Designing an antibody Fv against a phage protein from Eubacteriales

Target sequence: MDKYDKELLKKIDSGEELTRSELCDIIFEFEIERKDGGNRRWSRSVTTISKIGDRYFSTTWEEGLTEYQENEYYYQPVEVEKKTYEKTITVNEWVPVNQESEDK

Starting Fv, numbered sequentially along each chain: VH: QVQLQESGPGLVKPSETLSLTCTVSGYLNISGLAVNWIRQPFGKGLEWMGYIYPGGVTEFNPSLKNRVTISRDTSKNQFSLKLSSVTAADTAVYYCARQASLRIIDYWGQGTTVTVSS VL: DIQMTQSPSSLSASVGDRVTITCRASQDIGDYLNWYQQKPGKAPKLLIYYADNLMSGVPSRFSGSGSGTDYTFTISSLQPEDIATYFCQQNYNYPVTFGGGTKLEIK

Here is the predicted structure of the unmutated complex.
């Protein structure tokens, strides 16, 4: 793990706020997943999952949607972990009456 | 070994758009690469123009705002620079340079000279 | 923007001399300071990264030191092939900025 990567993690662990360029790096260089929020007039909220070493972080930021609206980085990363759940859903479907009576 | 080669027209007329490409060799795929564009007016210092992240998001020097675009074409192993509304002040040697680590620019192309003249 | 003030702008020295070039940043840059050598007609070549780490293949007569806002590049014994312009560069914050350069000549 590079000097910069280690120092970035140390800043996060100490609660020291990342600079704009550090936020851009965690959001874009280490991105493994992103989820777009709904579009607003000039921007949309994006949540990015980043991986640094074996650790994962969620950062929410604002993506500009116009030529003049810059991206904005108001929030610091929050360390997260992936949890997997299984759920059973009931699916109901109306089928034509005649199809299955012939297939015997 | 990685090699970076800039190319494009050497002469561009004022008010037109300068368009350059950076061809990368020594890789199968540039999708994990990040590149800086840096220029050097003759007899002057180096000016960072912008940076493109592996995912394609860009950062630009505010001094060039609204004039510079950086993009990539992974199928051609190429990065591209466009600079609009050029003037004589944009006459320079233009470099593409690989980012080896987030804070280290390690390999530079040989550069290509662009002259802006009517 | 982080301003990089490099001095001297030019320097003339004899073979075997110790050469020192300084770079001052307008704010603390956390050792994210790189040094480049540019020979006439050539692209810059990275010599030193993170203030004091030599790139592979760079002769040991080159060194870097400093922290915070003040950084120093040293050639311990100047050689004829060291004629070049040397640049410092910060990569702490965008935009990336360079020092004005130091043109090094042999007497």
């Amino acid at each position: 793990m590079d000097k910069y990567d280690k120092e970035l993690l140390k800043k996060i662990d100490s609660g020291e706020e990342l600079t704009r360029s550090e936020l851009c790096d965690i959001i874009f260089e280490f991105e493994i997943e992103r989820k777009d929020g709904g579009n607003r007039r000039w921007s949309r909220s994006v949540t990015t999952i980043s991986k640094i070493g074996d650790r994962y972080f969620s950062t929410t930021w604002e993506e500009g949607l116009t030529e003049y609206q810059e991206n904005e980085y108001y929030y610091q990363p929050v360390e997260v972990e992936k949890k997997t759940y299984e759920k059973t859903i009931t699916v109901n479907e109306w089928v034509p009456v005649n199809q299955e009576s012939e297939d015997k | 070994q990685v090699q970076l080669q800039e190319s494009g027209p050497g002469l561009v007329k004022p008010s037109e758009t300068l368009s350059l490409t950076c061809t990368v060799s020594g890789y199968l795929n540039i999708s994990g690469l990040a590149v800086n564009w840096i220029r050097q007016p003759f007899g002057k210092g180096l000016e960072w123009m912008g940076y493109i992240y592996p995912g394609g998001v860009t950062e630009f020097n505010p001094s060039l705002k609204n004039r510079v675009t950086i993009s990539r074409d992974t199928s051609k192993n190429q990065f591209s620079l466009k600079l609009s509304s050029v003037t004589a002040a944009d006459t320079a040697v233009y470099y593409c340079a690989r980012q080896a680590s987030l804070r280290i620019i390690d390999y530079w192309g040989q550069g290509t000279t662009v002259t802006v003249s009517s | 923007d982080i301003q990089m003030t490099q001095s001297p702008s030019s320097l003339s020295a004899s073979v075997g001399d110790r050469v020192t070039i300084t770079c001052r940043a307008s704010q603390d840059i956390g050792d994210y300071l790189n040094w480049y050598q540019q020979k006439p007609g050539k692209a810059p070549k990275l010599l030193i990264y993170y203030a004091d780490n030599l790139m592979s293949g760079v002769p040991s007569r080159f060194s870097g030191s400093g922290s915070g806002t003040d950084y120093t590049f040293t050639i311990s014994s100047l050689q004829p092939e060291d004629i070049a312009t040397y640049f410092c560069q910060q990569n702490y914050n965008y935009p990336v900025t360079f020092g004005g350069g130091t043109k090094l000549e042999i007497k």

All structures and binding effects described here are computed predictions, not measurements.

1. VH Gly55→Arg is predicted to boost binding. The glycine, in CDR-H2, has no steady contact with the target, whereas the arginine lies against target Glu31. Elsewhere, VH Leu102 and Ile104 gain contacts near the target's N-terminus, while VH Tyr53 and Arg103 lose hydrogen bonds to target Asp25 and Tyr4, respectively. A long, positive side chain plausibly suits this acidic patch, although no salt bridge appears. This mutant becomes the running best.

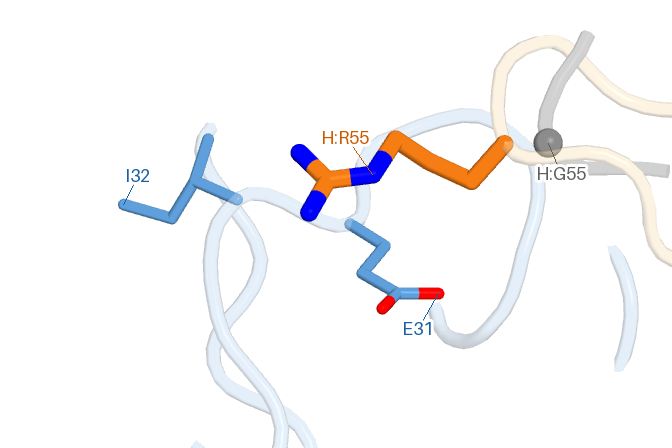
VH Gly55→Arg beside target Glu31 and Ile32, with the old residue gray, the new one orange and target residues blue. Dashes in these pictures mark polar contacts in a single prediction; a bond that most other predictions lack is treated as absent in the text.

2. VL Tyr32→Phe is predicted to impair binding severely. The CDR-L1 tyrosine rests against target Tyr4 and Glu22 and hydrogen-bonds to the latter. Phenylalanine lacks the hydroxyl for that bond, which may matter in this background, but the mutant cannot be placed reliably on the target, so its contacts are unknown. The running best is unchanged.

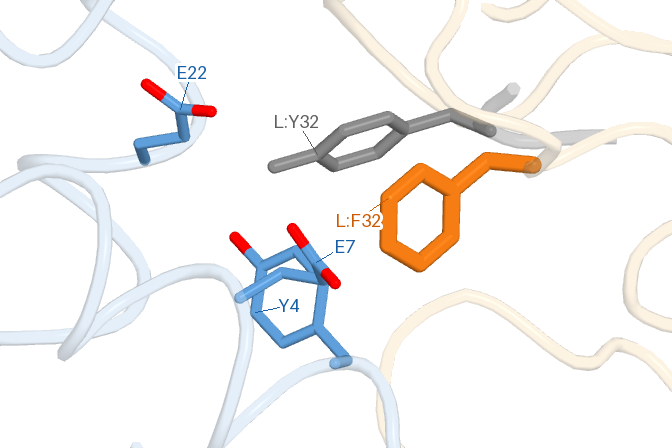
VL Tyr32→Phe with target Tyr4, Glu7 and Glu22.

3. VH Pro54→Arg + VH Val57→Tyr + VL Tyr32→Phe ranks higher than the running best. Where the proline only leans on target Glu29, VH Arg54 adds a salt bridge and a hydrogen bond to that residue's backbone. VH Tyr57 keeps the valine's contact with target Phe28 and reaches farther, hydrogen-bonding to target Glu31 and Arg34. VL Phe32 settles against target Lys3, Tyr4 and Glu7, and the hydrogen bonds lost in mutant 1 return. Since the phenylalanine fares badly alone, the CDR-H2 pair probably supplies the gain, though neither member is isolated. All three replacements are carried forward.

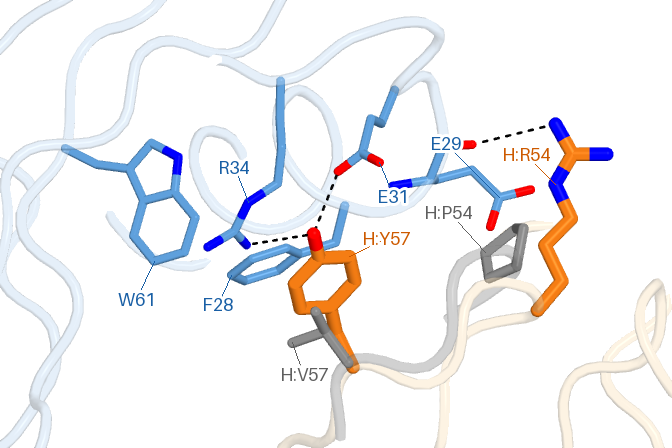
VH Pro54→Arg + VH Val57→Tyr with target Phe28, Glu29, Glu31 and Arg34.

4. The mutant VH Arg55→Pro + VH Arg103→Trp is predicted to bind far more weakly. No dependable model of the complex emerges, so only the old contacts offer clues. In CDR-H3, VH Arg103 forms a salt bridge with target Asp25 and a hydrogen bond to target Tyr4, and tryptophan cannot supply its charge. Proline may give up the contact with target Glu31 and constrain CDR-H2. Either replacement could be responsible, and neither is kept.

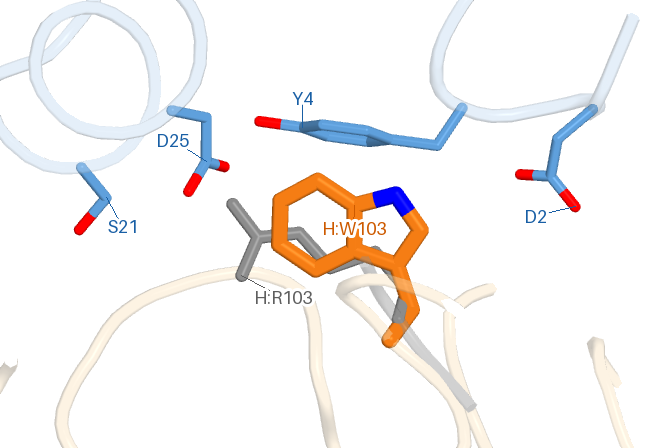
VH Arg103→Trp, overlaid on the earlier complex, with target Tyr4, Ser21 and Asp25.

5. VH Leu102→Ser + VH Ile104→Leu is predicted to diminish binding. VH Leu102 nestles among target Tyr4, Asp25, Glu29 and Phe30, of which the small, polar serine reaches only Tyr4. At VH 104, just a faint contact with target Asp2 disappears, and VL Tyr50 also loses its hydrogen bond to that aspartate. The missing hydrophobic bulk at VH 102 is the likelier cause. The running best stands.

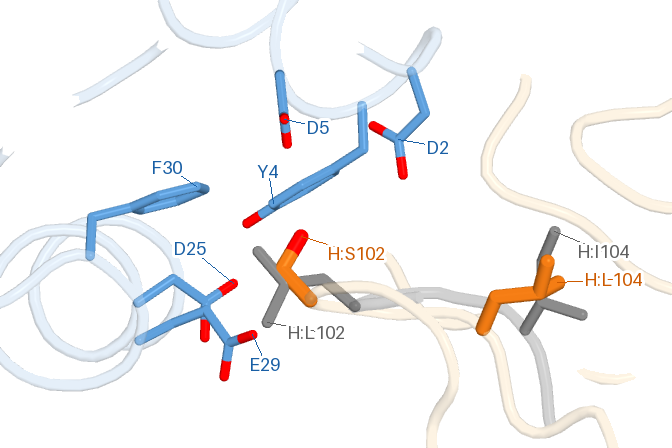
VH Leu102→Ser + VH Ile104→Leu among target Asp2, Tyr4, Asp25, Glu29 and Phe30.

6. VH Arg54→Pro + VH Tyr57→Glu ranks far lower and is dropped. Its placement on the target is uncertain, but proline cannot keep the salt bridge to target Glu29, and glutamate has no ring to lay against target Phe28 and Glu31. Making the loop more negative beside an acidic surface may add repulsion.

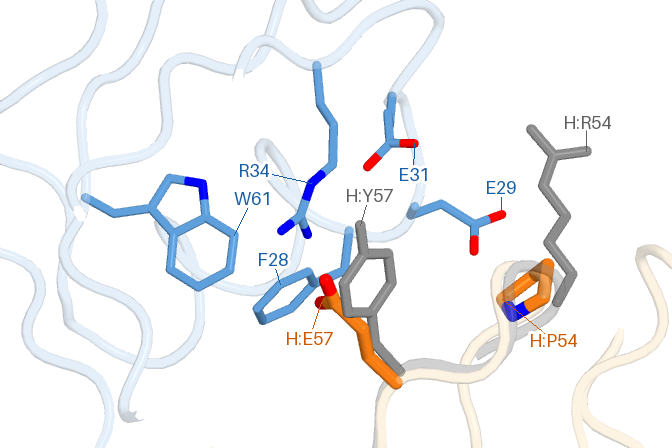
VH Arg54→Pro + VH Tyr57→Glu, overlaid on the earlier complex, with target Phe28, Glu29, Glu31 and Arg34.

7. VH Arg54→Leu + VH Tyr57→Phe is predicted to be strongly deleterious. Leucine still touches target Glu29, but without the salt bridge or backbone hydrogen bond. Phenylalanine still meets target Phe28, but loses the links to target Glu31 and Arg34. VL Tyr94 also gives up its hydrogen bonds to target Ser21 and Asp25. Nonpolar bulk at these two positions apparently cannot stand in for the polar bonds, and the pair is discarded.

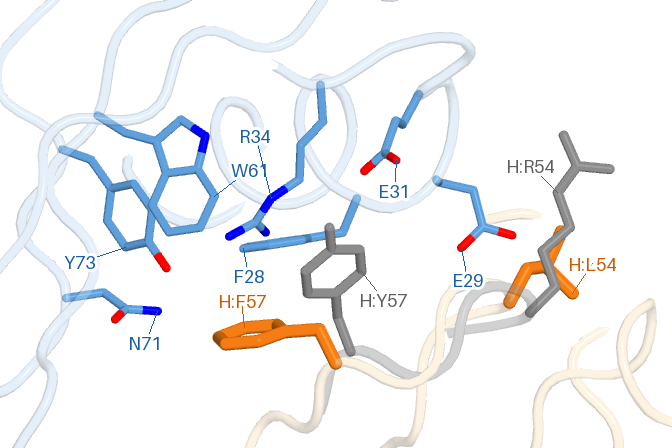
VH Arg54→Leu + VH Tyr57→Phe facing target Phe28, Glu29, Glu31 and Arg34.

8. VH Tyr53→Gln + VH Arg103→His + VL Tyr94→Trp is predicted to diminish binding sharply. All three original residues converge on target Asp25, the tyrosines through hydrogen bonds and the arginine through a salt bridge. Histidine is shorter than arginine and mostly uncharged. Disruption of this network is a reasonable explanation, though there is no trustworthy bound structure to confirm it. The original residues stay.

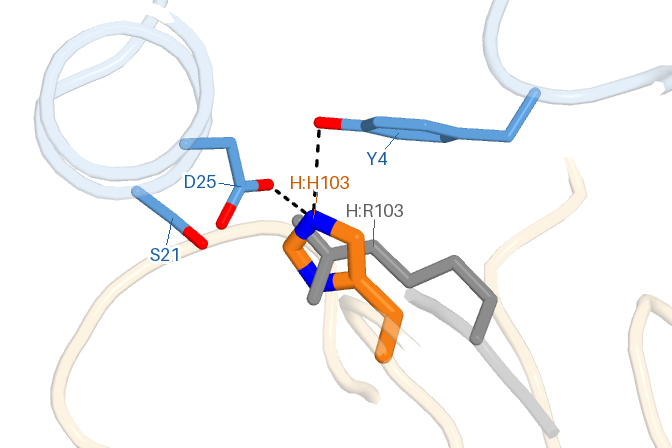
VH Arg103→His with target Tyr4, Ser21 and Asp25.

9. With VH Arg55→Gly + VH Tyr57→Ile, the Fv is predicted to bind much more weakly. Both outgoing residues touch target Glu31. Glycine has no side chain to reach it, and isoleucine cannot reproduce the tyrosine's hydrogen bonds. This reasoning rests on chemistry alone, as the mutant's binding geometry is unresolved. Neither replacement is retained.

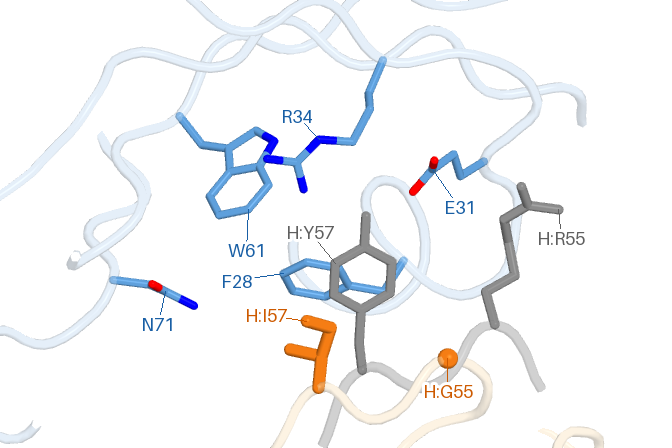
VH Arg55→Gly + VH Tyr57→Ile near target Phe28, Glu31 and Arg34.

10. VH Arg55→Gly + VH Tyr57→Glu ranks much lower than the running best, which remains in place. The glutamate finds new partners, forming a salt bridge with target Arg20 and hydrogen bonds to target Asn71 and Tyr73, while the glycine merely grazes target Phe28. However, neither holds target Glu31, and VH Tyr53 and VL Tyr94 lose their hydrogen bonds to target Asp25. The new polar contacts seem not to repay those losses.

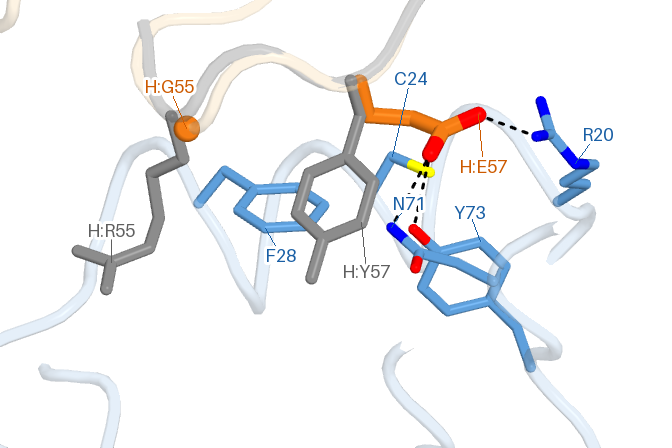
VH Arg55→Gly + VH Tyr57→Glu, with the earlier binder overlaid on the new complex, near target Arg20, Phe28, Asn71 and Tyr73.

11. VH Ser101→Asn + VL Phe32→Glu + VL Asn93→Gln is predicted to impair binding greatly. VH Ser101 only brushes target Asp2, as VL Asn93 does target Thr19 and Ser21. Suspicion therefore falls on removing the VL Phe32 ring from target Lys3, Tyr4 and Glu7, and on bringing a negative charge near that glutamate. With no reliable model of the complex, the blame stays tentative. The mutant is set aside.

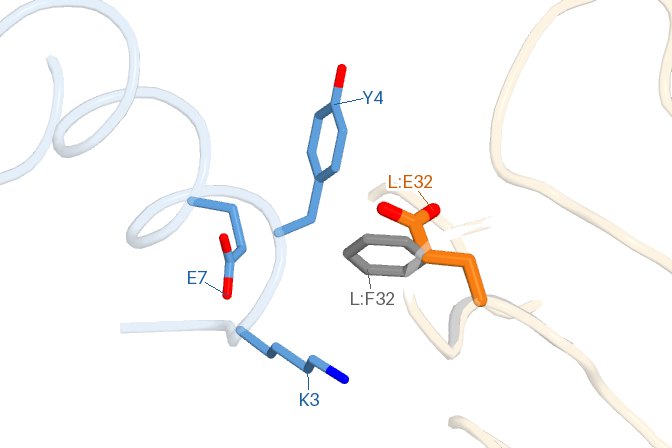
VL Phe32→Glu, overlaid on the earlier complex, with target Lys3, Tyr4 and Glu7.

12. VH Tyr53→Trp + VH Glu59→Tyr is predicted to improve binding. Tryptophan preserves the hydrogen bond to target Asp25 and the contacts with target Phe28 and Glu29, and its larger ring also meets target Cys24. VL Tyr94 takes over the close packing against target Asp25. VH Tyr59 surrenders the glutamate's salt bridge to target Arg20 and makes no steady contact. The gain may reflect a better fit at VH 53, less negative charge facing an acidic target, or both. This mutant is the new running best.

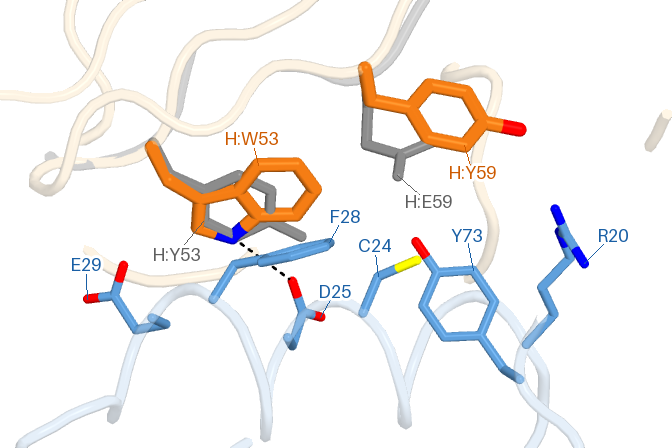
VH Tyr53→Trp + VH Glu59→Tyr with target Arg20, Cys24, Asp25, Phe28 and Glu29.

13. VL Tyr92→Leu + VL Asn93→Phe is predicted to be neutral. In CDR-L3, leucine trades the tyrosine's glancing contacts with target Lys11 and Glu22 for contact with target Tyr4. Phenylalanine, like asparagine, only skims target Thr19 and Ser21. These side chains appear peripheral, and the running best is kept.

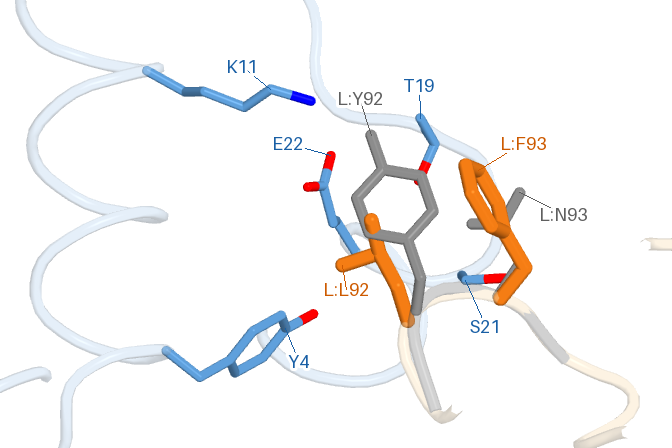
VL Tyr92→Leu + VL Asn93→Phe with target Tyr4, Lys11, Thr19, Ser21 and Glu22.

14. VL Asn91→Gly + VL Asn93→Phe ranks about level with the running best and is not adopted. Neither residue at VL 91 steadily touches the target. VL Phe93 rests on target Thr19 and VL Tyr92 engages target Tyr4 and Glu22, while VL Phe32 loses contact with target Glu7. The rearrangement seems to add little overall.

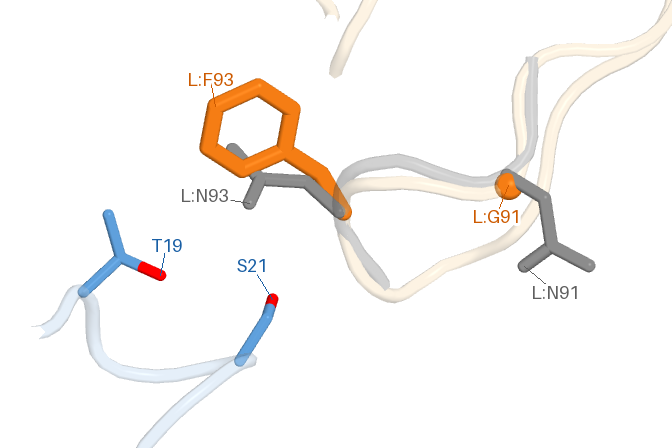
VL Asn91→Gly + VL Asn93→Phe near target Thr19 and Ser21.

15. On its own, VL Asn93→Phe is predicted to leave binding essentially unchanged. The ring again lies on target Thr19, and VL Tyr92 again gains contact with target Tyr4 and a hydrogen bond to target Glu22. The contacts do not explain why these additions bring no benefit. The replacement is not carried forward.

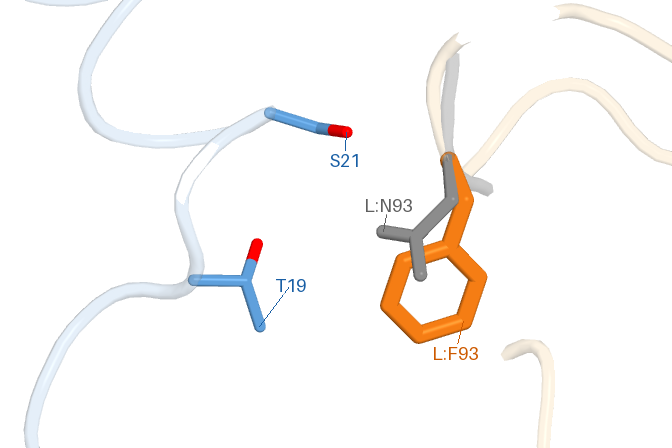
VL Asn93→Phe beside target Thr19 and Ser21.

The best design overall is mutant 12, which carries VH Tyr53→Trp + VH Pro54→Arg + VH Gly55→Arg + VH Val57→Tyr + VH Glu59→Tyr + VL Tyr32→Phe. It ranks far higher than the starting Fv, and its interface is predicted with moderate confidence.

Final sequence: VH: QVQLQESGPGLVKPSETLSLTCTVSGYLNISGLAVNWIRQPFGKGLEWMGYIWRRGYTYFNPSLKNRVTISRDTSKNQFSLKLSSVTAADTAVYYCARQASLRIIDYWGQGTTVTVSS VL: DIQMTQSPSSLSASVGDRVTITCRASQDIGDFLNWYQQKPGKAPKLLIYYADNLMSGVPSRFSGSGSGTDYTFTISSLQPEDIATYFCQQNYNYPVTFGGGTKLEIK

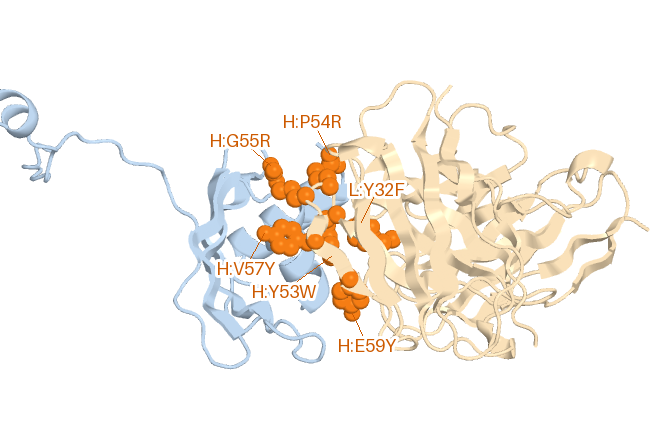
The whole final complex, with the target pale blue, the binder pale orange and side chains that differ from the start as orange spheres.

Against this largely acidic site, the predictions favor arginines combined with aromatic side chains that can hydrogen-bond. In CDR-H2, that means arginines at VH 54 and 55 for target Glu29 and Glu31, and a tyrosine at VH 57 that covers target Phe28 while bonding to target Glu31 and Arg34. Target Asp25 is held jointly by VH Trp53, VH Arg103 and VL Tyr94. Around target Tyr4, the favored designs keep hydrophobic bulk at VH 102 and an aromatic ring at VL 32, where phenylalanine succeeds only alongside the remodelled CDR-H2. VL 91 to 93 tolerate the replacements tried without predicted gain.

Most of these preferences are inferred from combined replacements. With that caution, the predictions argue against making VH 57 or VL 32 acidic, stripping the polar groups from VH 54 and 57, shrinking VH 55 or 102, and disturbing the network around target Asp25.